# A nanobody against Anaplasma thioredoxin

A tryptophan sits just ahead of the catalytic cysteines of thioredoxin, a small protein that reduces disulfide bonds. Its broad indole ring is the landmark of the site considered here, on thioredoxin from Anaplasma. The binder is a nanobody of 114 residues.

Target sequence: MAHVTEIGDSDFADKVERKSGIVVVDFWAPWCGPCVAFAPQLDKIAERYSGKIDVYKLNVQDHQETPIKFGVSAVPTLIVFKNGVESARIVGVNLQQLLSAIDGAIGSQN

Starting nanobody: DVQLQESGGGLVQAGGSLRLSCAASGSLLGFYAVGWWRQAPGKEREFVARIIRGTTTDLADSVKGRFTISIDSAENTLALQMNRLKPEDTAVYYCFARLFLQYWGQGTQVTVSS

The predicted pose of the binder on its target:
Amino acid sequence: MAHVTEIGDSDFADKVERKSGIVVVDFWAPWCGPCVAFAPQLDKIAERYSGKIDVYKLNVQDHQETPIKFGVSAVPTLIVFKNGVESARIVGVNLQQLLSAIDGAIGSQN
Amino acid sequence: DVQLQESGGGLVQAGGSLRLSCAASGSLLGFYAVGWWRQAPGKEREFVARIIRGTTTDLADSVKGRFTISIDSAENTLALQMNRLKPEDTAVYYCFARLFLQYWGQGTQVTVSS
């Protein structure tokens, strides 16, 4: 079973911004009930798309530089990066929209 | 990005009650803090009440025991129940929400007559 790796301000550039391919980042907080409730679904997404995308989560309580840089206004926010550039953004829990954004990013990679 | 809209203001006699509501474009539980401030004519905006991390309430001393703040997560609305209103509660009441940046509504007028 895939387990989504936590990242932070210090490794975001290497894991996301300088990474070729598709990376999904879940900006979350431990006090955010919807964030915590969504975590099992994100694990399943990471498993389903294993080998096609990377999935990370970033705790905004502990790492504030990155969410401020990307204008994260509320949690959860999931951002789909393609070759280090934001391709899509889902504010709040919306599984269908997230899956569509991932599939769209995969389809546009060539 | 974040949009907040207050409602429920109006004119009420001293000792009366009003319930203010704030609708948000994003989930209220996804903000570190949500709440209410107010501004009376000729005065600076002052803190009224907030909910921190979805559960912890904090009220200004001047409204403790009279006002109650709550989130209806099913309707995604923030409420301020105001009881035993006094003329000094007369103000424009603003909804706010904050994760990093602070967002404000347009305000709703509450007028308490003697």
């Amino acid at each position: 079973m895939a387990h989504v790796t936590e990242i932070g301000d210090s490794d975001f550039a290497d894991k996301v911004e300088r990474k070729s391919g598709i990376v999904v980042v879940d900006f979350w907080a431990p006090w955010c009930g919807p964030c915590v409730a969504f975590a099992p679904q994100l694990d399943k997404i990471a498993e389903r798309y294993s080998g096609k995308i990377d999935v990370y989560k970033l705790n905004v309580q502990d790492h504030q530089e990155t969410p401020i840089k990307f204008g994260v206004s509320a949690v959860p926010t999931l951002i789909v990066f393609k070759n280090g550039v934001e391709s899509a953004r889902i504010v709040g829990v919306n599984l269908q929209q997230l899956l569509s954004a991932i599939d769209g990013a995969i389809g546009s990679q060539n | 990005d974040v949009q907040l809209q207050e409602s429920g203001g109006g004119l009420v006699q001293a000792g009366g009650s009003l319930r203010l509501s704030c609708a948000a474009s994003g989930s209220l539980l996804g903000f570190y803090a949500v709440g209410w401030w107010r501004q009376a004519p000729g005065k600076e905006r002052e803190f009224v009440a907030r909910i921190i991390r979805g559960t912890t309430t904090d009220l200004a001393d001047s409204v403790k025991g009279r006002f109650t703040i709550s989130i209806d997560s099913a309707e995604n609305t923030l409420a301020l129940q105001m009881n035993r209103l006094k003329p000094e509660d007369t103000a424009v009441y603003y909804c706010f929400a904050r994760l990093f940046l602070q967002y404000w509504g347009q305000g709703t007028q509450v007028t308490v007559s003697s």

Structures and outcomes alike are computed, with each mutation's effect inferred from a prediction of the interface and never measured. Numbering runs sequentially along each chain, without an antibody numbering scheme.

The site is largely nonpolar. Target loops supply W31, C32, V60, V72 through P76, G92 and V93, while helices supply P34, Q64, P67 and I68.

In the starting nanobody's CDR1, L29 rests on target P34, F31 on target A74 and Y32 on target W31, while G30 makes a backbone-to-backbone hydrogen bond with target V75. From CDR2, R53 also reaches target W31. In CDR3, L99 lies against target W31, V72, S73 and A74, and F100 against target V60, Q64, P67 and I68. Target S73 touches binder Y103 and hydrogen-bonds to framework residue D1.

Each step mutates the working design, the best nanobody so far, and is compared with it.

## Step 1: G30Y

G30Y makes the modelled interaction much weaker. The CDR1 glycine bonds to the backbone of target V75, but with tyrosine there the nanobody has no reliable predicted placement. The contacts cannot say why, and the starting sequence remains the working design.

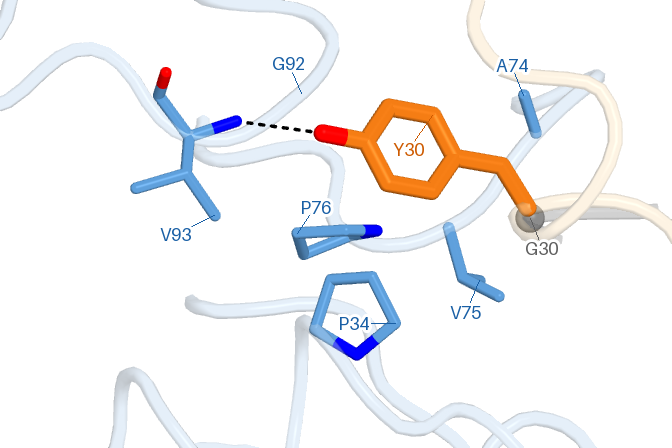
G30Y beside target P34, A74, V75, P76, G92 and V93, with the old side chain in gray, the new one in orange and target residues in blue. Each close-up shows one of several predicted models, with close polar atoms joined by dashes; only those that persist from model to model count as bonds in the text.

## Step 2: Y103T

Y103T leaves the modelled interaction about the same. The CDR3 tyrosine leans on target S73, whereas the shorter threonine makes no lasting contact. This suggests that the ring contributes little in the starting design. The mutation is not kept.

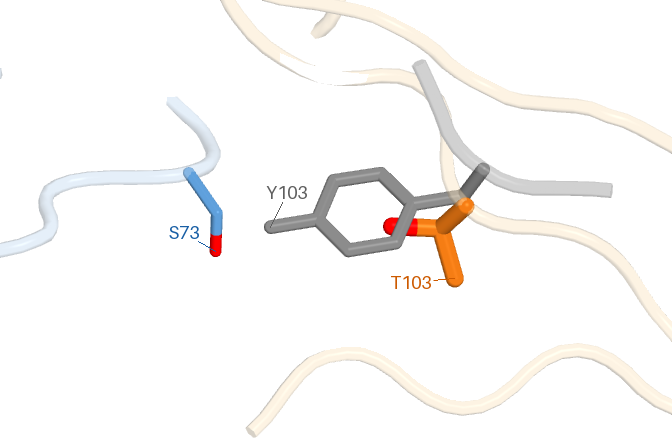
Y103T near target S73.

## Step 3: G30S

G30S is computed to be strongly unfavorable. Serine adds only a small polar side chain where the binder's backbone meets target V75, yet the predicted complex becomes uncertain. Glycine's backbone freedom may help in this version of CDR1, and it stays.

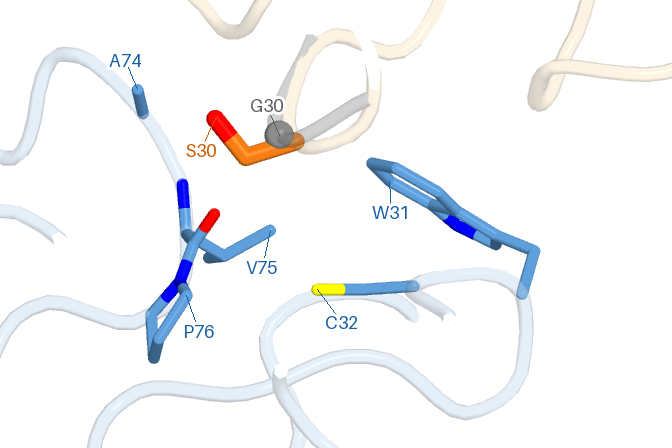
G30S, laid onto the earlier design's pose, with target W31, C32, A74, V75 and P76.

## Step 4: F31L+R53G+L99F

With F31L+R53G+L99F, the modelled interaction weakens sharply. The set removes a ring from target A74, takes a long side chain off target W31, and enlarges the leucine between target W31 and V72 to A74. No dependable binding geometry emerges, and the blame cannot be divided. All three are dropped.

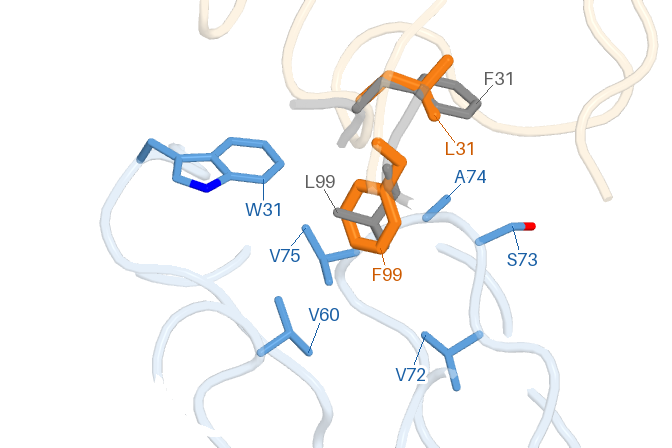
L99F and F31L with target W31, V60 and V72 through V75.

## Step 5: R53S+L99I

R53S+L99I also gives a far weaker modelled interaction. Both original residues touch target W31, and the variant has no trustworthy placement. Isoleucine matches leucine in size but branches nearer the backbone, which could spoil the fit, although the serine could equally be responsible. Neither is kept.

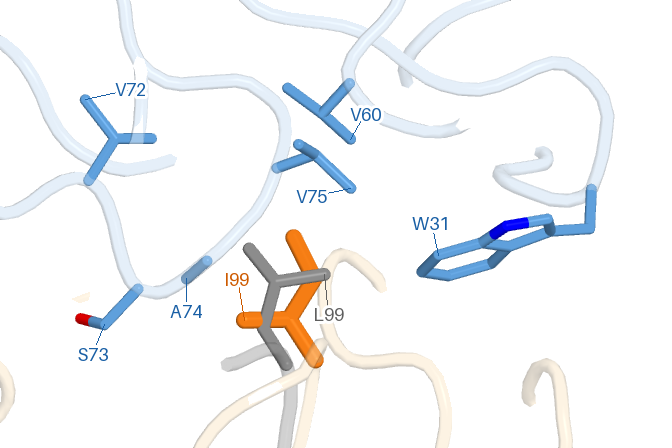
L99I among target W31, V60 and V72 through V75.

## Step 6: F31Y+R53A+Y103F

F31Y+R53A+Y103F makes the modelled interaction much stronger. Each position keeps its partner: binder Y31 lies on target A74, A53 on target W31, and F103 on target S73.

These unchanged pairings do not explain the gain. Alanine may let the target's indole approach without a flexible, charged neighbor, while the other mutations add or remove a hydroxyl and preserve a ring. Credit belongs to the set, and all three enter the working design.

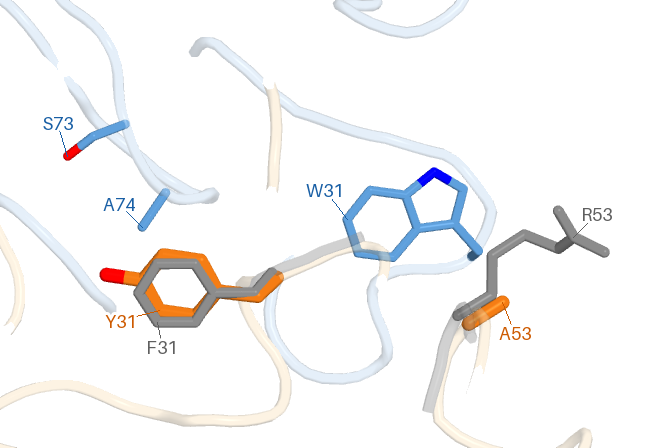
F31Y and R53A with target W31, S73 and A74.

## Step 7: Y32H

Y32H makes little difference to the modelled interaction. Histidine lies against target W31 as tyrosine does, so a smaller, more polar ring appears adequate at this CDR1 position. With nothing gained, the working design retains Y32.

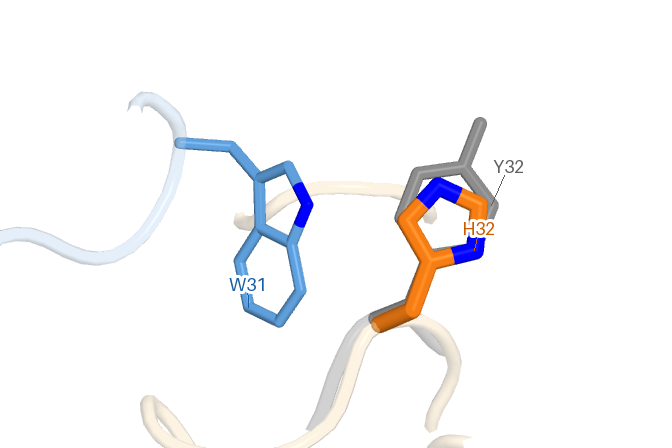
Y32H beside target W31.

## Step 8: L29Y+G30I+L99N

The combination L29Y+G30I+L99N is computed to be highly unfavorable. It alters the leucine on target P34, the glycine bonded to target V75, and the leucine that currently touches target W31, S73 and A74. The variant finds no convincing position on the target. Burying asparagine's polar amide could be costly, but the CDR1 mutations may matter too. The set is discarded.

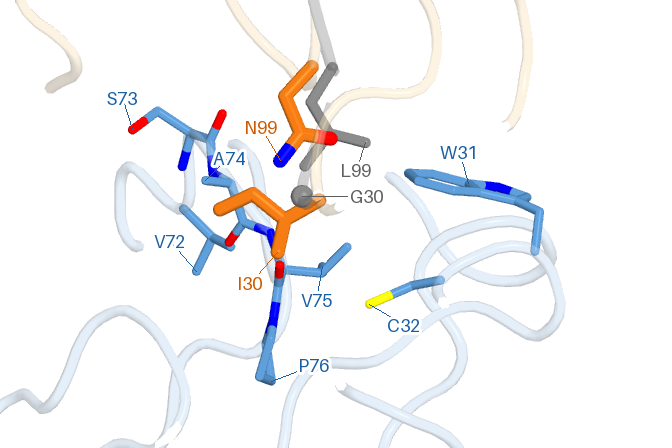
L99N and G30I, laid onto the earlier design's pose, with target W31, C32 and V72 through P76.

## Step 9: A53V+F103W

The modelled interaction gets far weaker with A53V+F103W. Both mutations add bulk, one beside target W31 and the other beside target S73. Crowding at either place is plausible, but the predicted arrangement is too uncertain to show it. A53 and F103 stay.

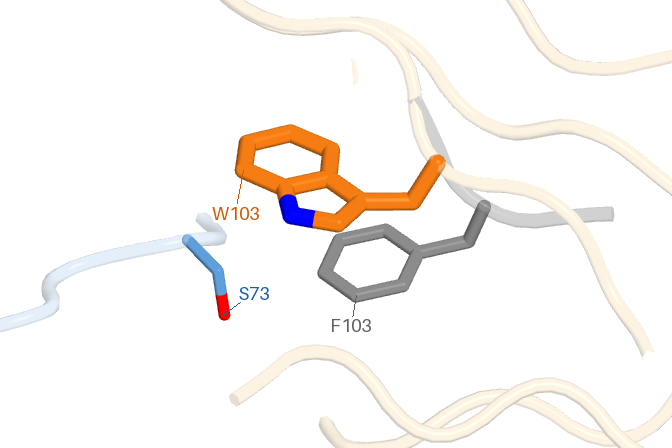
F103W near target S73.

## Step 10: G30Y

G30Y now strengthens the modelled interaction. Tyrosine preserves the backbone hydrogen bond to target V75 and adds what glycine cannot: side-chain contact with target P34, V75, P76 and G92. It also hydrogen-bonds to the backbone of target V93, presumably through its hydroxyl. Elsewhere, binder L99 regains contact with target V72.

The chemistry suits this patch, since proline rings make good surfaces for an aromatic ring and an exposed backbone offers a polar partner. Yet the same mutation is strongly unfavorable in step 1. The two backgrounds differ only by F31Y+R53A+Y103F, which may settle the nanobody into a position where the tyrosine can be used. Y30 joins the working design.

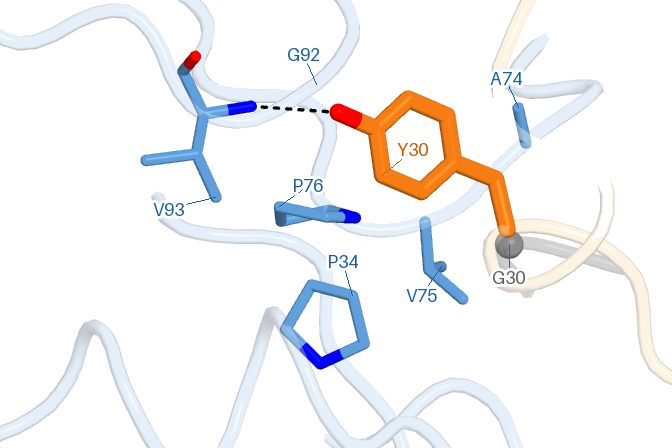
G30Y with target P34, A74, V75, P76, G92 and V93.

## Step 11: T55S+D58T

T55S+D58T is computed to be favorable. Neither CDR2 position has a persistent target contact before or after, so direct contacts offer no explanation. An effect on loop shape, or the loss of a negative charge, is possible. Both mutations are carried forward.

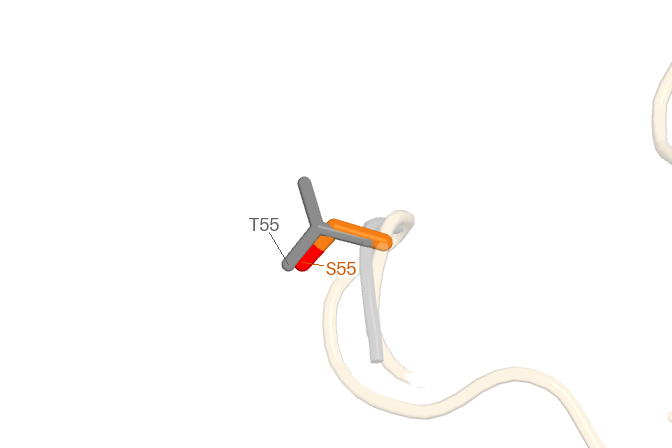
T55S, with no target residue close enough to be drawn.

## Step 12: Y32V+A53G+F100Y

Y32V+A53G+F100Y greatly weakens the modelled interaction. The first two mutations strip side-chain surface from around target W31. The third adds a hydroxyl to the ring that rests on target V60, Q64, P67 and I68, where it may lack a partner. With no reliable placement for the variant, these explanations cannot be separated. The working design is unchanged.

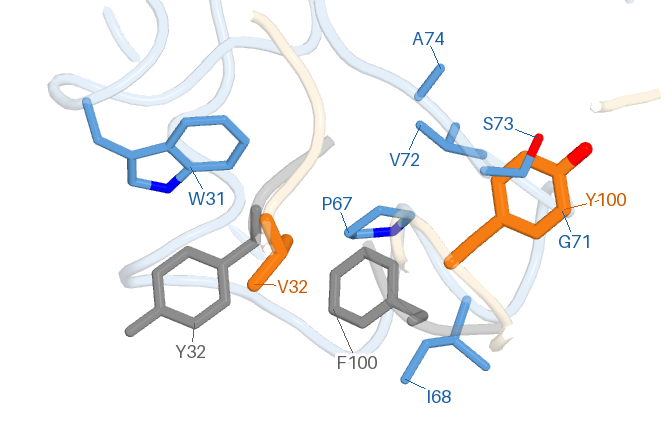
F100Y and Y32V, laid onto the earlier design's pose, with target W31, P67, I68 and G71 through A74.

## Step 13: A53K+L99F+F103Y

For A53K+L99F+F103Y, the modelled interaction is much weaker. Here the complex remains defined enough to inspect. Binder K53 still touches target W31, while Y103 only grazes target S73. Binder F99 keeps the leucine's partners and extends to target V60 and V75, but its neighbor F100 loses target V60.

The larger residue at 99 may be displacing F100, and lysine returns a charge to the vicinity of the indole. Whichever matters more, touching more target residues does not ensure a better fit. None of the three is kept.

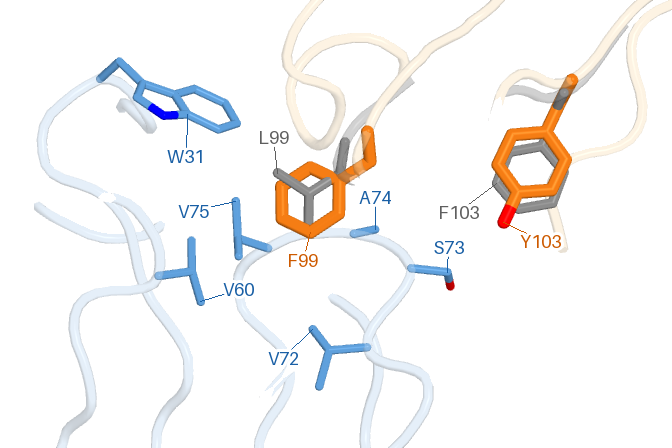
L99F and F103Y with target W31, V60 and V72 through V75.

## Step 14: L99F

L99F alone is computed to be strongly unfavorable. The leucine fits against target W31, V72, S73 and A74, whereas the phenylalanine variant has no dependable binding geometry. This mutation is therefore enough to cause a large loss in the working design, and it may have contributed in steps 4 and 13. The space seems to suit leucine's shape better than a rigid ring, so L99 stays.

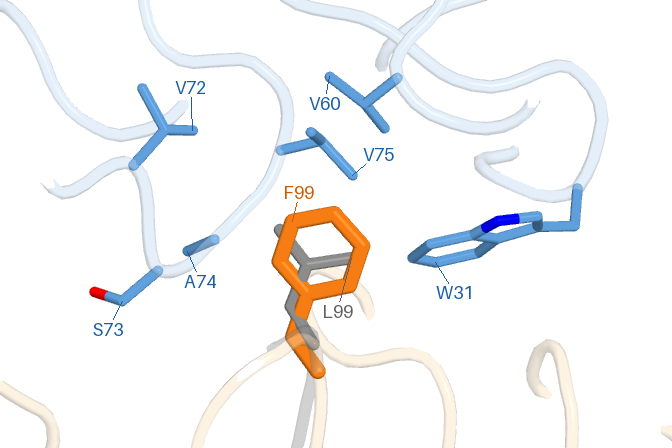
L99F among target W31, V60 and V72 through V75.

## Step 15: L29F+Y30M+Y31M

Under L29F+Y30M+Y31M, the modelled interaction weakens severely. The set enlarges the residue on target P34 and replaces the rings on target P76 and A74 with flexible chains. Methionine also has no hydroxyl to offer the backbone of target V93. These are possible causes only, because the nanobody's placement becomes uncertain. The set is dropped.

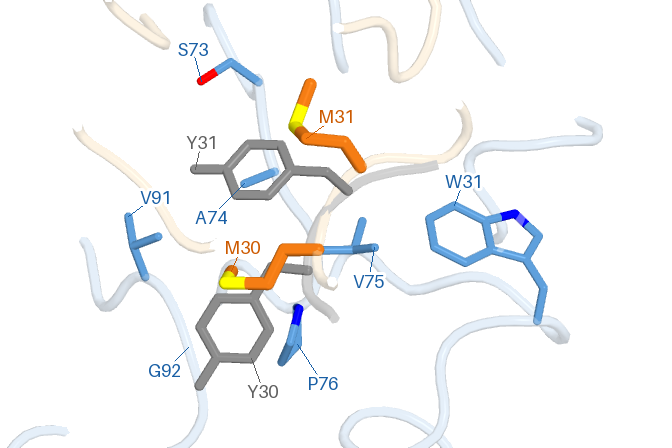
Y30M and Y31M with target W31, S73 through P76, V91 and G92.

## Step 16: Y30L+Y31T

Y30L+Y31T leaves the modelled interaction far weaker. Binder L29 is untouched this time, so replacing the two tyrosines is sufficient for the loss. No convincing complex is predicted. Leucine and threonine probably cannot cover the surface from target A74 to V93 as the rings do, though their separate effects are unknown. Both tyrosines stay.

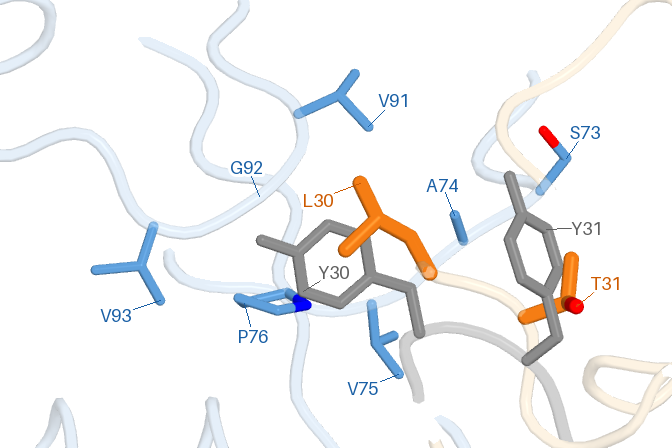
Y30L and Y31T with target S73 through P76 and V91 through V93.

## What this target wants from a binder

The best design is the working design from step 11, carrying G30Y+F31Y+R53A+T55S+D58T+Y103F. Its modelled interaction is much stronger than that of the start, and its interface is predicted with confidence.

Final nanobody: DVQLQESGGGLVQAGGSLRLSCAASGSLLYYYAVGWWRQAPGKEREFVARIIAGSTTTLADSVKGRFTISIDSAENTLALQMNRLKPEDTAVYYCFARLFLQFWGQGTQVTVSS

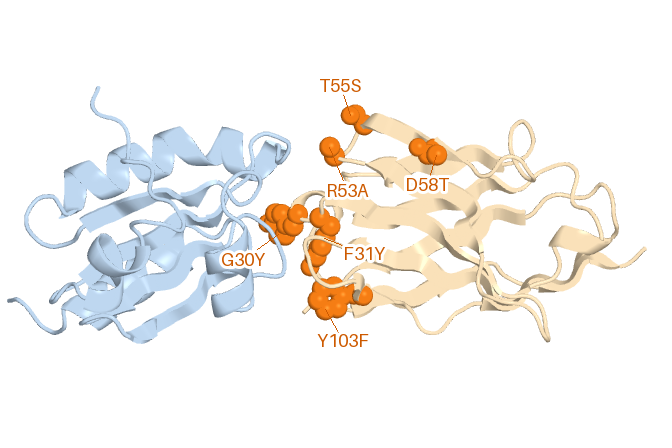
The final complex, with the target in pale blue, the binder in pale orange and side chains that differ from the start as orange spheres.

In CDR1, the predictions favor tyrosine at binder position 30, covering target P34, V75, P76 and G92 and hydrogen-bonding to the backbones of target V75 and V93. That preference appears only once F31Y+R53A+Y103F is in place. Alongside it, the best design has L29 on target P34 and the Y31 ring on target A74.

Around target W31, the predictions favor a ring at binder position 32, where tyrosine and histidine perform alike, and leucine at 99, which also reaches target V72 to A74. The small A53 completes this group, although it is never tested alone.

Binder F100 covers target V60, Q64, P67 and I68, and F103 meets target S73. Position 103 looks less essential, since threonine is tolerated there in the starting design. Away from the interface, S55 and T58 are favored as a pair.

The predictions argue most directly against phenylalanine at binder position 99 and against replacing both tyrosines at 30 and 31 with non-aromatic residues. Isoleucine or asparagine at 99, tyrosine at 100, tryptophan at 103, and glycine, serine, valine or lysine at 53 occur only in unfavorable combinations, so they call for caution without being individually ruled out.